Designing a minibinder against a Micromonospora ferredoxin subunit

The target is the ferredoxin subunit of the bifunctional 3-phenylpropionate/cinnamic acid dioxygenase from Micromonospora sp. KC606.

Target sequence: MIRVCPVSALSPGESLRVDAEPPIAVFHTEDGEILAIDDTCTHQDASLADGWLEGCEVECPLHGSRFNLRTGRVDAPPAKKPVRTHDVVIEDDHIYVELSDEEPNLPPGVTLGSRS

Starting binder: NNNMSKEEKKERKARKILIELLKDYYKSQGEEFDPNSKLGKRIIKAFLADAKYLMTGIISESELENNAKRLEEKTGIPTKDVIRLIRKLVEKVR

Modelled complex:
Amino acid sequence: MIRVCPVSALSPGESLRVDAEPPIAVFHTEDGEILAIDDTCTHQDASLADGWLEGCEVECPLHGSRFNLRTGRVDAPPAKKPVRTHDVVIEDDHIYVELSDEEPNLPPGVTLGSRS
Amino acid sequence: NNNMSKEEKKERKARKILIELLKDYYKSQGEEFDPNSKLGKRIIKAFLADAKYLMTGIISESELENNAKRLEEKTGIPTKDVIRLIRKLVEKVR
């Protein structure tokens, strides 16, 4: 599991990027859910942690693809492929993420380990 | 922290400049910008992302216009003013 941050460090409406390979994004929704997805938009190389969180969706800042945070599915184009979701564990007021075993959907030109 | 990366120093500078630009903009509209409010934090984050993408060449000027239209829908700041503020930020960070 990846140790992220204290729950108190991620207020409702906030998000953060977690350095992993590939990186992940953690969101705290206004409804009180803490959800984790792949950070890299499946359309082009942009950070979803920098996106606009609304309800249980995030809008990519680059071209406005929207992703459902519970399912990882694309809710609006131009992205076509989902992001992975990851399991969130809250223990001792701390956020942990257990990474999915599935292969990530990366945008064109992005590969695992291509970033240094 | 004297060992901040060059990237971190640049982001901190951009944030300071953006907050001042937003304060001036809101004042011109007869309003006050609160950078610590929930909406204020979201506005700062969104504007910094677009400025970074414009400055690094990841988006074109026409893509900036599309992004500004989406920000108008979320913030109520007119598209032309969003674009002007982002361009001012990039100019001042240089």
């Amino acid at each position: 599991m990846i140790r992220v941050c204290p729950v108190s460090a991620l207020s409702p409406g906030e998000s953060l990027r977690v350095d992993a390979e590939p990186p992940i994004a953690v969101f705290h929704t206004e409804d009180g859910e803490i959800l984790a997805i792949d950070d890299t938009c499946t359309h082009q190389d942009a950070s979803l942690a920098d996106g606009w969180l609304e309800g249980c969706e995030v809008e990519c800042p680059l071209h406005g693809s929207r992703f459902n945070l519970r399912t990882g599915r694309v809710d609006a184009p131009p992205a076509k492929k989902p992001v992975r979701t990851h399991d969130v564990v809250i223990e001792d007021d701390h956020i942990y993420v257990e990474l999915s075993d599935e292969e990530p959907n990366l945008p064109p030109g992005v590969t695992l380990g291509s970033r240094s | 922290n004297n060992n901040m990366s060059k990237e971190e120093k640049k982001e901190r500078k951009a944030r300071k400049i953006l907050i001042e630009l937003l304060k001036d903009y809101y004042k011109s509209q007869g309003e006050e910008f609160d950078p610590n409010s929930k909406l204020g934090k979201r506005i700062i984050k969104a504007f910094l992302a677009d400025a970074k993408y414009l400055m690094t060449g990841i988006i074109s000027e026409s893509e900036l216009e599309n992004n500004a239209k989406r920000l108008e829908e979320k913030t109520g700041i007119p598209t032309k003013d969003v674009i002007r503020l982002i361009r001012k930020l990039v100019e001042k960070v240089r």

Every structure and every effect on binding described here was predicted by computer, not measured.

Round 1 made four changes to the binder, K45→E/N67→L/R70→Q/K74→Y. K45, on helix 2, touched the target's S15, A49 and D50. On helix 3, N67 hydrogen-bonded to the target backbone at P61 and L62, while R70 and K74 formed salt bridges with its E59. The variant ranked far worse, and the model could not place it reliably. Removing so much positive charge from an acidic site probably hurt, though no single change can be blamed.

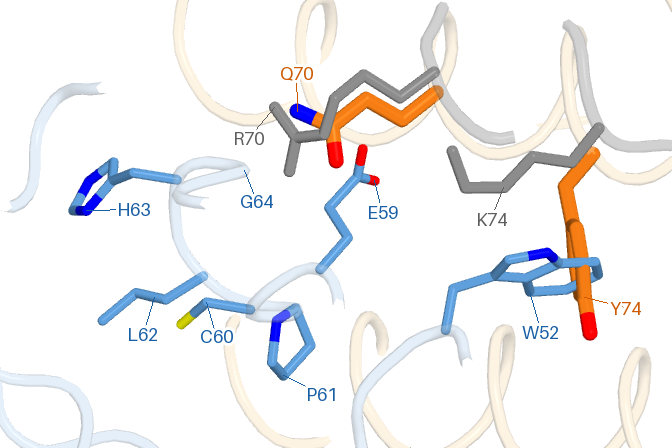
K74→Y and R70→Q laid onto the earlier pose near target W52, E59 and H63, with old side chains gray, new ones orange and target residues blue. Each close-up shows one of several predicted models, with close polar atoms joined by dashes; only those that persist from model to model count as bonds in the text.

Round 2 tried K41→D, replacing a helix 2 lysine that paired with the target's E14. This was predicted to weaken binding. The aspartate found no lasting partner and the binder sat differently, perhaps because the two acids repelled each other.

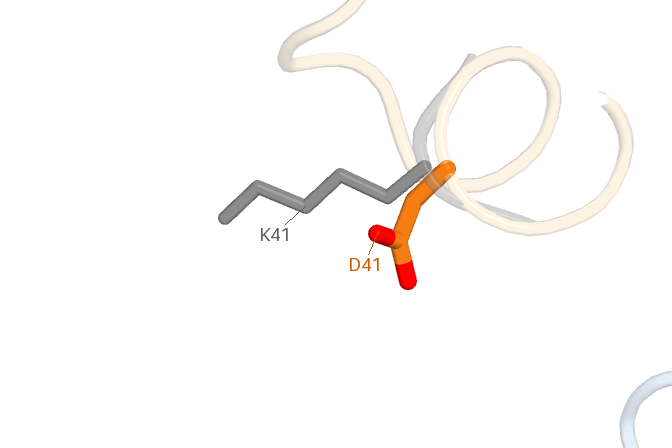
K41→D, with the old binder laid onto the new pose.

In round 3, I58→K replaced an isoleucine that rested against target L62 from the loop between helices 2 and 3. The variant scored above the starting binder and became the best design so far. The lysine reached target D45, making both a salt bridge and a backbone hydrogen bond, while binder Y53 gained contacts with target A46 and S47. A positive charge here likely anchored the loop to an acid that isoleucine could not use.

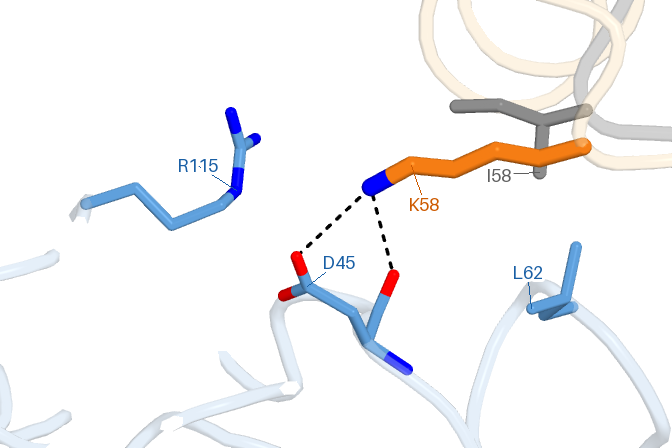
I58→K with target D45, L62 and R115.

Round 4 combined A46→V/K52→R/I59→G/R70→K. Binder A46, on helix 2, lay against target W52, and I59, in the loop, against L62. Binder K52, on helix 2, paired with target D50, and R70 with E59. The result was expected to be a much weaker binder and had no dependable pose. Both charges were preserved, so lost packing or a looser loop from the glycine is one possible cause.

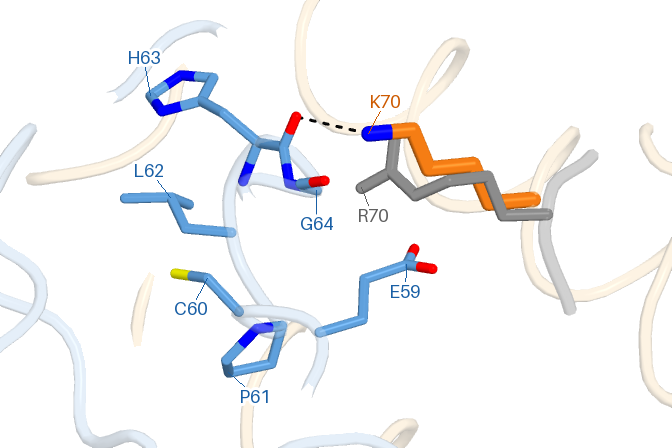
R70→K beside the target stretch from E59 to G64.

Round 5 brought K38→H/R42→M/A49→R/K74→H. On helix 2, K38 paired with target E30, R42 touched W52, L53 and E54, and A49 met P61. K74 lay on target W52 as well as pairing with E59. The variant scored far below the best design so far. H38 moved to target G13, M42 kept only W52, R49 added a hydrogen bond to the D50 backbone, and H74 hydrogen-bonded to E54 and E59. These contacts apparently did not make up for the lost salt bridges.

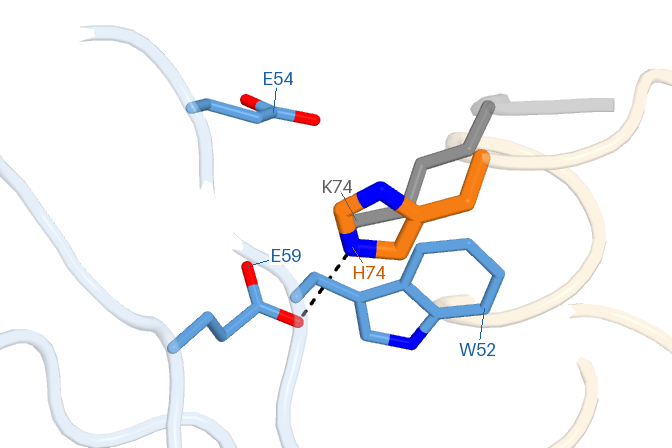
K74→H with target W52, E54 and E59.

Round 6 tested R42→K alone. The arginine lay across target W52, hydrogen-bonded to the L53 backbone and formed a salt bridge with E54. The ranking hardly moved, and the change was not kept. Lysine did all the same jobs, suggesting that either long, positive side chain fits. Binder K38, L39 and K45 also gained contacts, with target E30, W52 and G51 respectively, to no evident benefit.

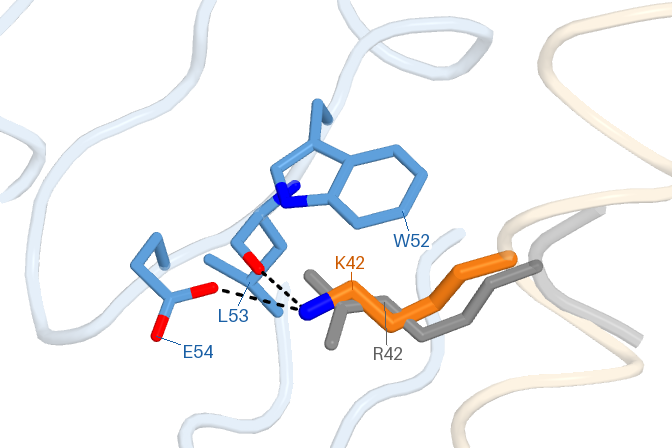
R42→K with target W52, L53 and E54.

In round 7, L71→V shortened a helix 3 residue that sat against target W52. It was predicted to weaken binding sharply. Valine only grazed the tryptophan, although binder K74 picked up a salt bridge with target E54. Leucine's reach may matter here, and valine is also less comfortable in a helix.

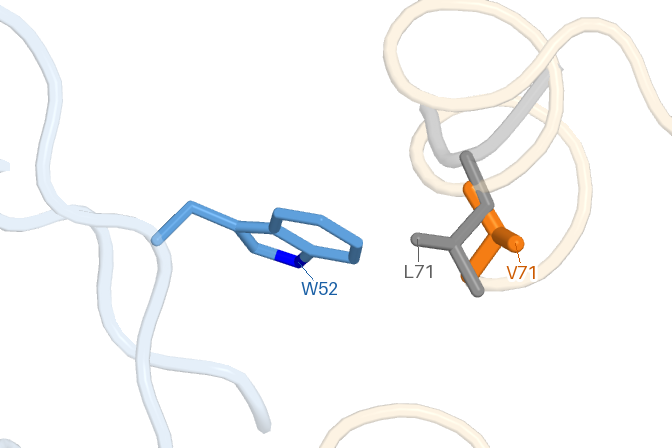
L71→V next to target W52.

Round 8 made the change K41→R, at the lysine paired with target E14. The variant scored level with the best design so far and was set aside. Arginine scarcely reached E14, so that salt bridge seemed dispensable, and the trouble in round 2 more likely came from adding a negative charge.

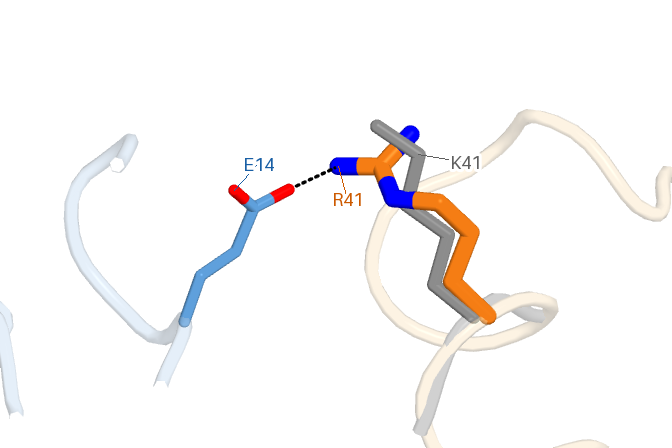
K41→R with target E14.

Round 9 tried L39→Y/K58→R/N67→E/K74→A. L39, on helix 2, brushed target W52, K58 held D45, N67 bonded to the P61 and L62 backbone, and K74 touched W52 and E59. This version ranked far worse, with no trustworthy placement. Glutamate cannot donate hydrogen bonds as asparagine does, and alanine lacks lysine's reach and charge, so either could have contributed.

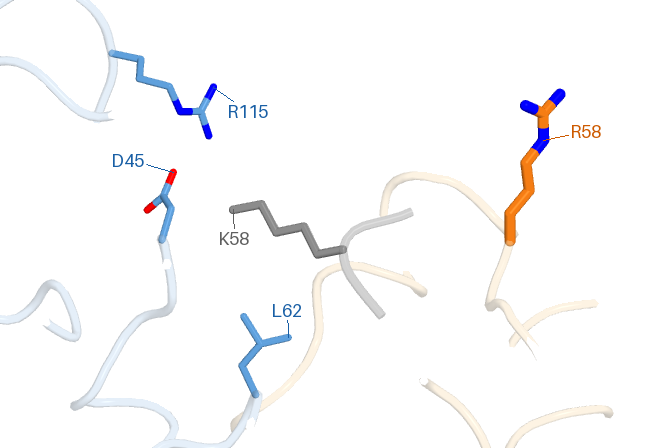
K58→R laid onto the earlier pose, with target D45, L62 and R115.

Round 10 combined R42→K/I59→L/E63→D/E73→A. R42 touched target W52, L53 and E54, and I59 lay against L62. On helix 3, E63 hydrogen-bonded to target H63, while E73 had no regular partner. The variant was expected to be a stronger binder, and all four changes were carried forward. Each position kept its role, and the extra contacts from round 6 returned. Since R42→K alone had been neutral, the gain probably involved the other changes, but the contacts do not show how.

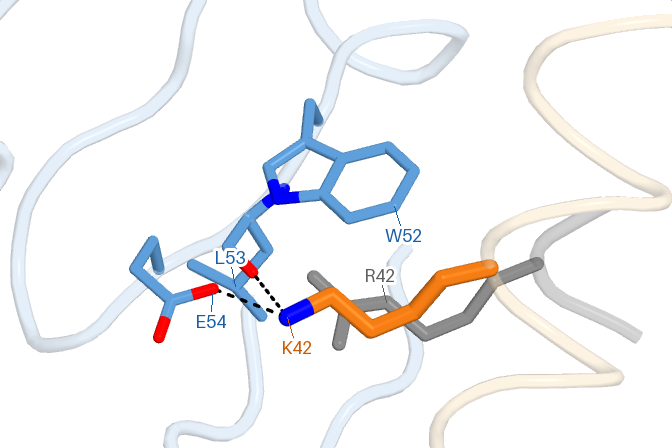
R42→K with target W52, L53 and E54.

In round 11, I43→V trimmed a helix 2 residue at the fringe of target W52. Predicted binding was essentially unchanged, and isoleucine stayed. Valine was just as peripheral. Binder L71 lost its contact with W52 at no apparent cost, a hint that this contact alone does not explain round 7.

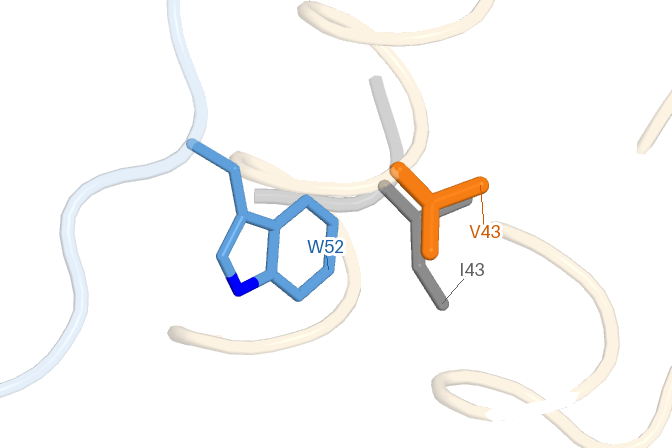
I43→V near target W52.

Round 12 tried K42→F, at the lysine spanning target W52, L53 and E54. It scored far below the best design so far. Phenylalanine still lay on W52 but had no polar tip for the L53 backbone or E54, which probably accounted for much of the drop. Binder L39 and A46 also slipped off W52.

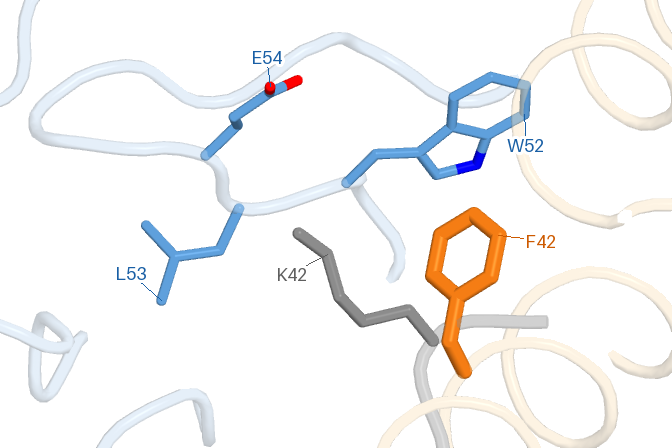
K42→F with target W52, L53 and E54.

Round 13 introduced K38→H/A46→V/A49→V/D63→N, at binder positions touching target E30, W52, P61 and H63, respectively. The variant ranked worse. The valines kept their partners, V49 also reached target D50, and N63 still bonded to H63, but H38 nearly lost touch with E30. That missing salt bridge is a plausible cause, as is crowding by the valines.

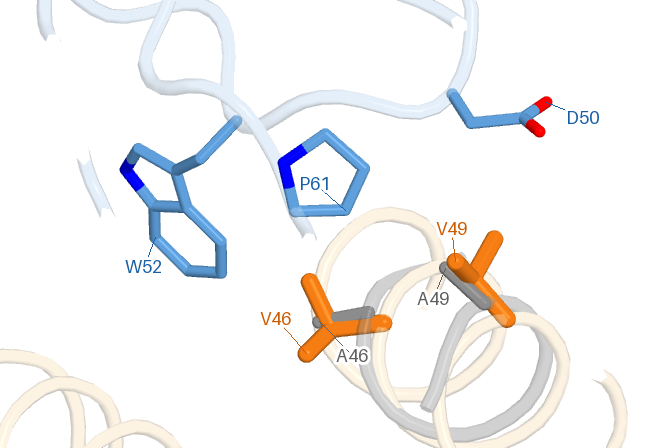
A49→V and A46→V with target D50, W52 and P61.

Round 14 tested K42→W, again replacing the lysine that met target W52, L53 and E54. A much weaker binder was predicted. Like phenylalanine, tryptophan kept only the W52 contact, reinforcing the idea that a ring cannot stand in for the positive charge and backbone hydrogen bond.

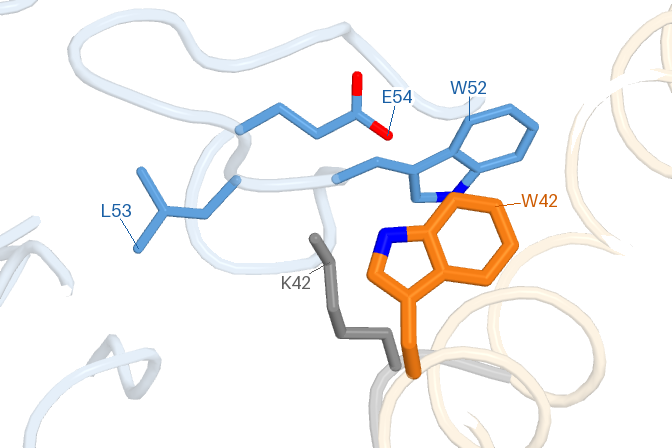
K42→W with target W52, L53 and E54.

Round 15 combined K45→R/L59→A/L71→F/K74→Y. K45 hydrogen-bonded to target S15 and the A49 and G51 backbone, L59 covered L62, and L71 and K74 lay against W52, with K74 also pairing with E59. The design ranked far worse and could not be positioned with confidence. New rings may have crowded W52 while alanine left L62 uncovered.

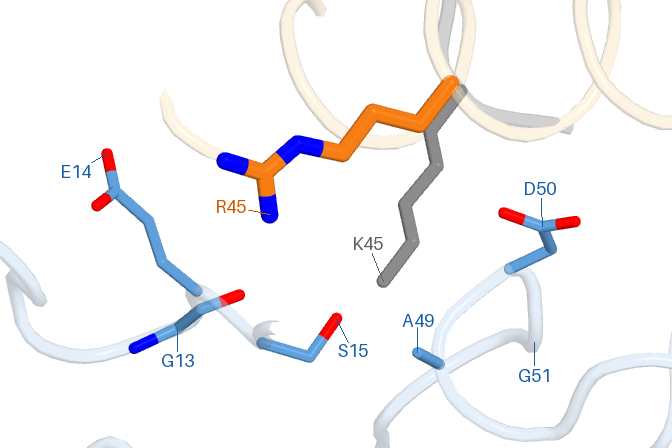
K45→R laid onto the earlier pose, near target S15, A49, D50 and G51.

Round 16 made the changes K52→D/Y53→W/R70→P/L71→K. Binder K52 paired with target D50, and Y53, on helix 2, nestled among target A46, S47, P61 and L62. R70 held E59, and L71 touched W52. The set was predicted to weaken binding greatly, and no convincing pose emerged. An acid facing D50 and a proline within helix 3 were both likely liabilities.

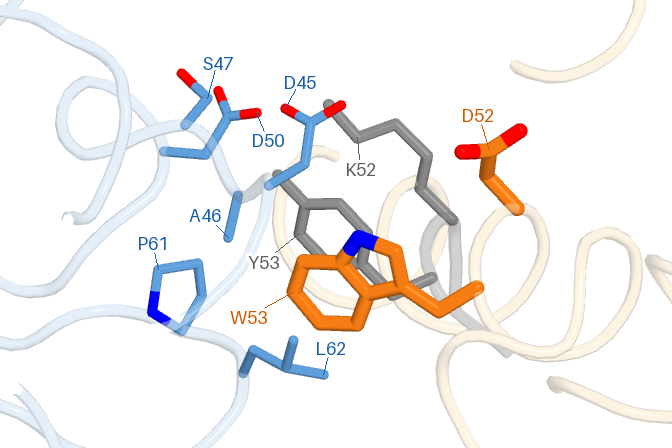
Y53→W and K52→D near target S47, D50, P61 and L62.

In round 17, E20→K reversed a charge on helix 1 that had no consistent contact with the target. The variant scored about the same and was not adopted. Lysine found no partner either, suggesting that positive charge helps only where it can reach the target.

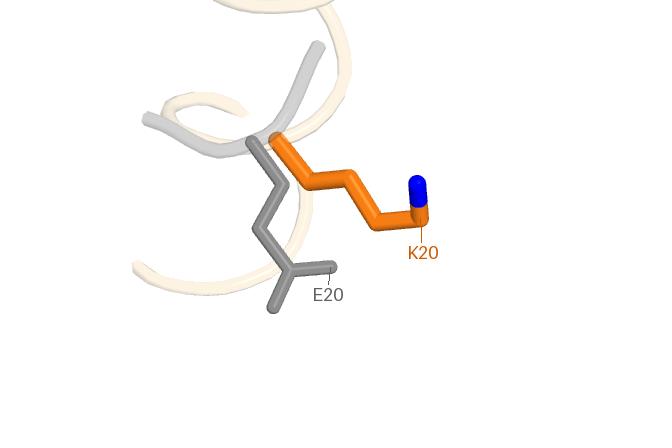
E20→K on the binder, with no target residue close enough to draw.

Round 18 tried K38→Y/K42→D/D63→L/R70→Q. K38, K42 and R70 formed salt bridges with target E30, E54 and E59, and D63 hydrogen-bonded to H63. The variant fell far below the best design so far, with no reliable pose. None of the replacements could preserve those salt bridges, and D42 would probably repel E54.

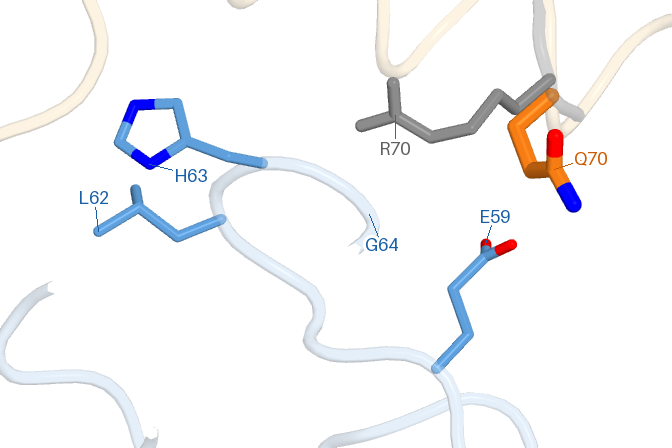
R70→Q laid onto the earlier pose, with target E59, L62, H63 and G64.

Round 19 tested E61→D, at a helix 3 position without a stable target contact. It ranked neither better nor worse and was left out. Aspartate likewise made no contact, as might be expected for a mild change outside the interface.

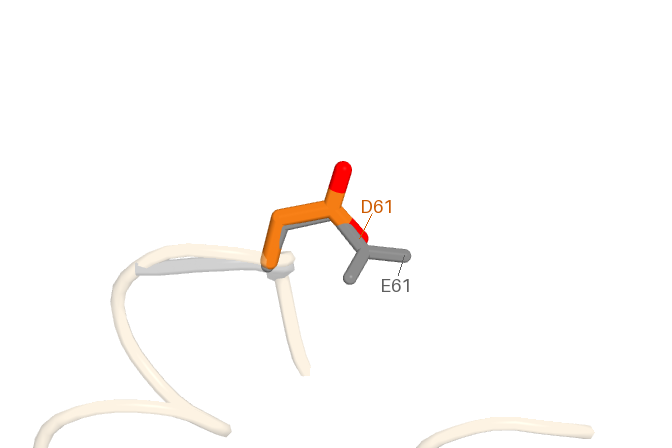
E61→D on the binder, with no target residue close enough to draw.

The best design overall came from round 10 and carried R42→K/I58→K/I59→L/E63→D/E73→A. It ranked far better than the starting binder, and its interface was predicted with confidence.

Final binder: NNNMSKEEKKERKARKILIELLKDYYKSQGEEFDPNSKLGKKIIKAFLADAKYLMTGKLSESDLENNAKRLEAKTGIPTKDVIRLIRKLVEKVR

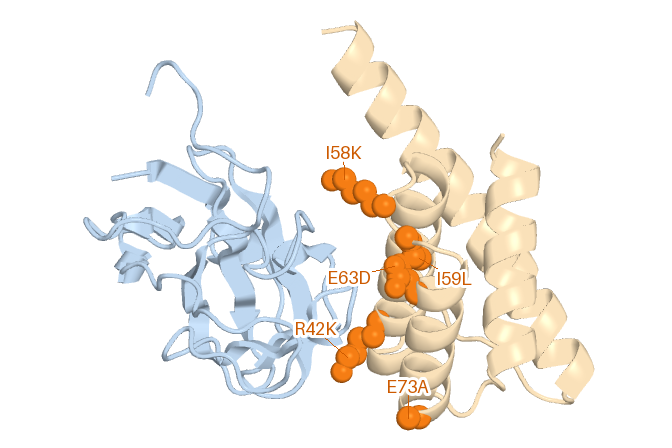
The final complex, with the target pale blue, the binder pale orange and side chains that differ from the start as orange spheres.

For this target, the predictions favor a binder that surrounds W52 with nonpolar surface and meets the nearby acids with positive charges. The clearest preferences on the binder are lysine at 58 for target D45, lysine or arginine at 42 to span target W52, L53 and E54, and leucine over valine at 71. Binder K38, K52, R70 and K74 supply further salt bridges, to target E30, D50 and E59. Binder L39 and A46 border target W52, while binder A49, Y53 and L59 cover the target's P61 and L62 loop, and binder K45, D63 and N67 add hydrogen bonds. These supporting positions were changed only in groups, so their individual needs are less certain. The predictions argue against aromatic rings at binder position 42, aspartate at 41, and removing several interface charges at once.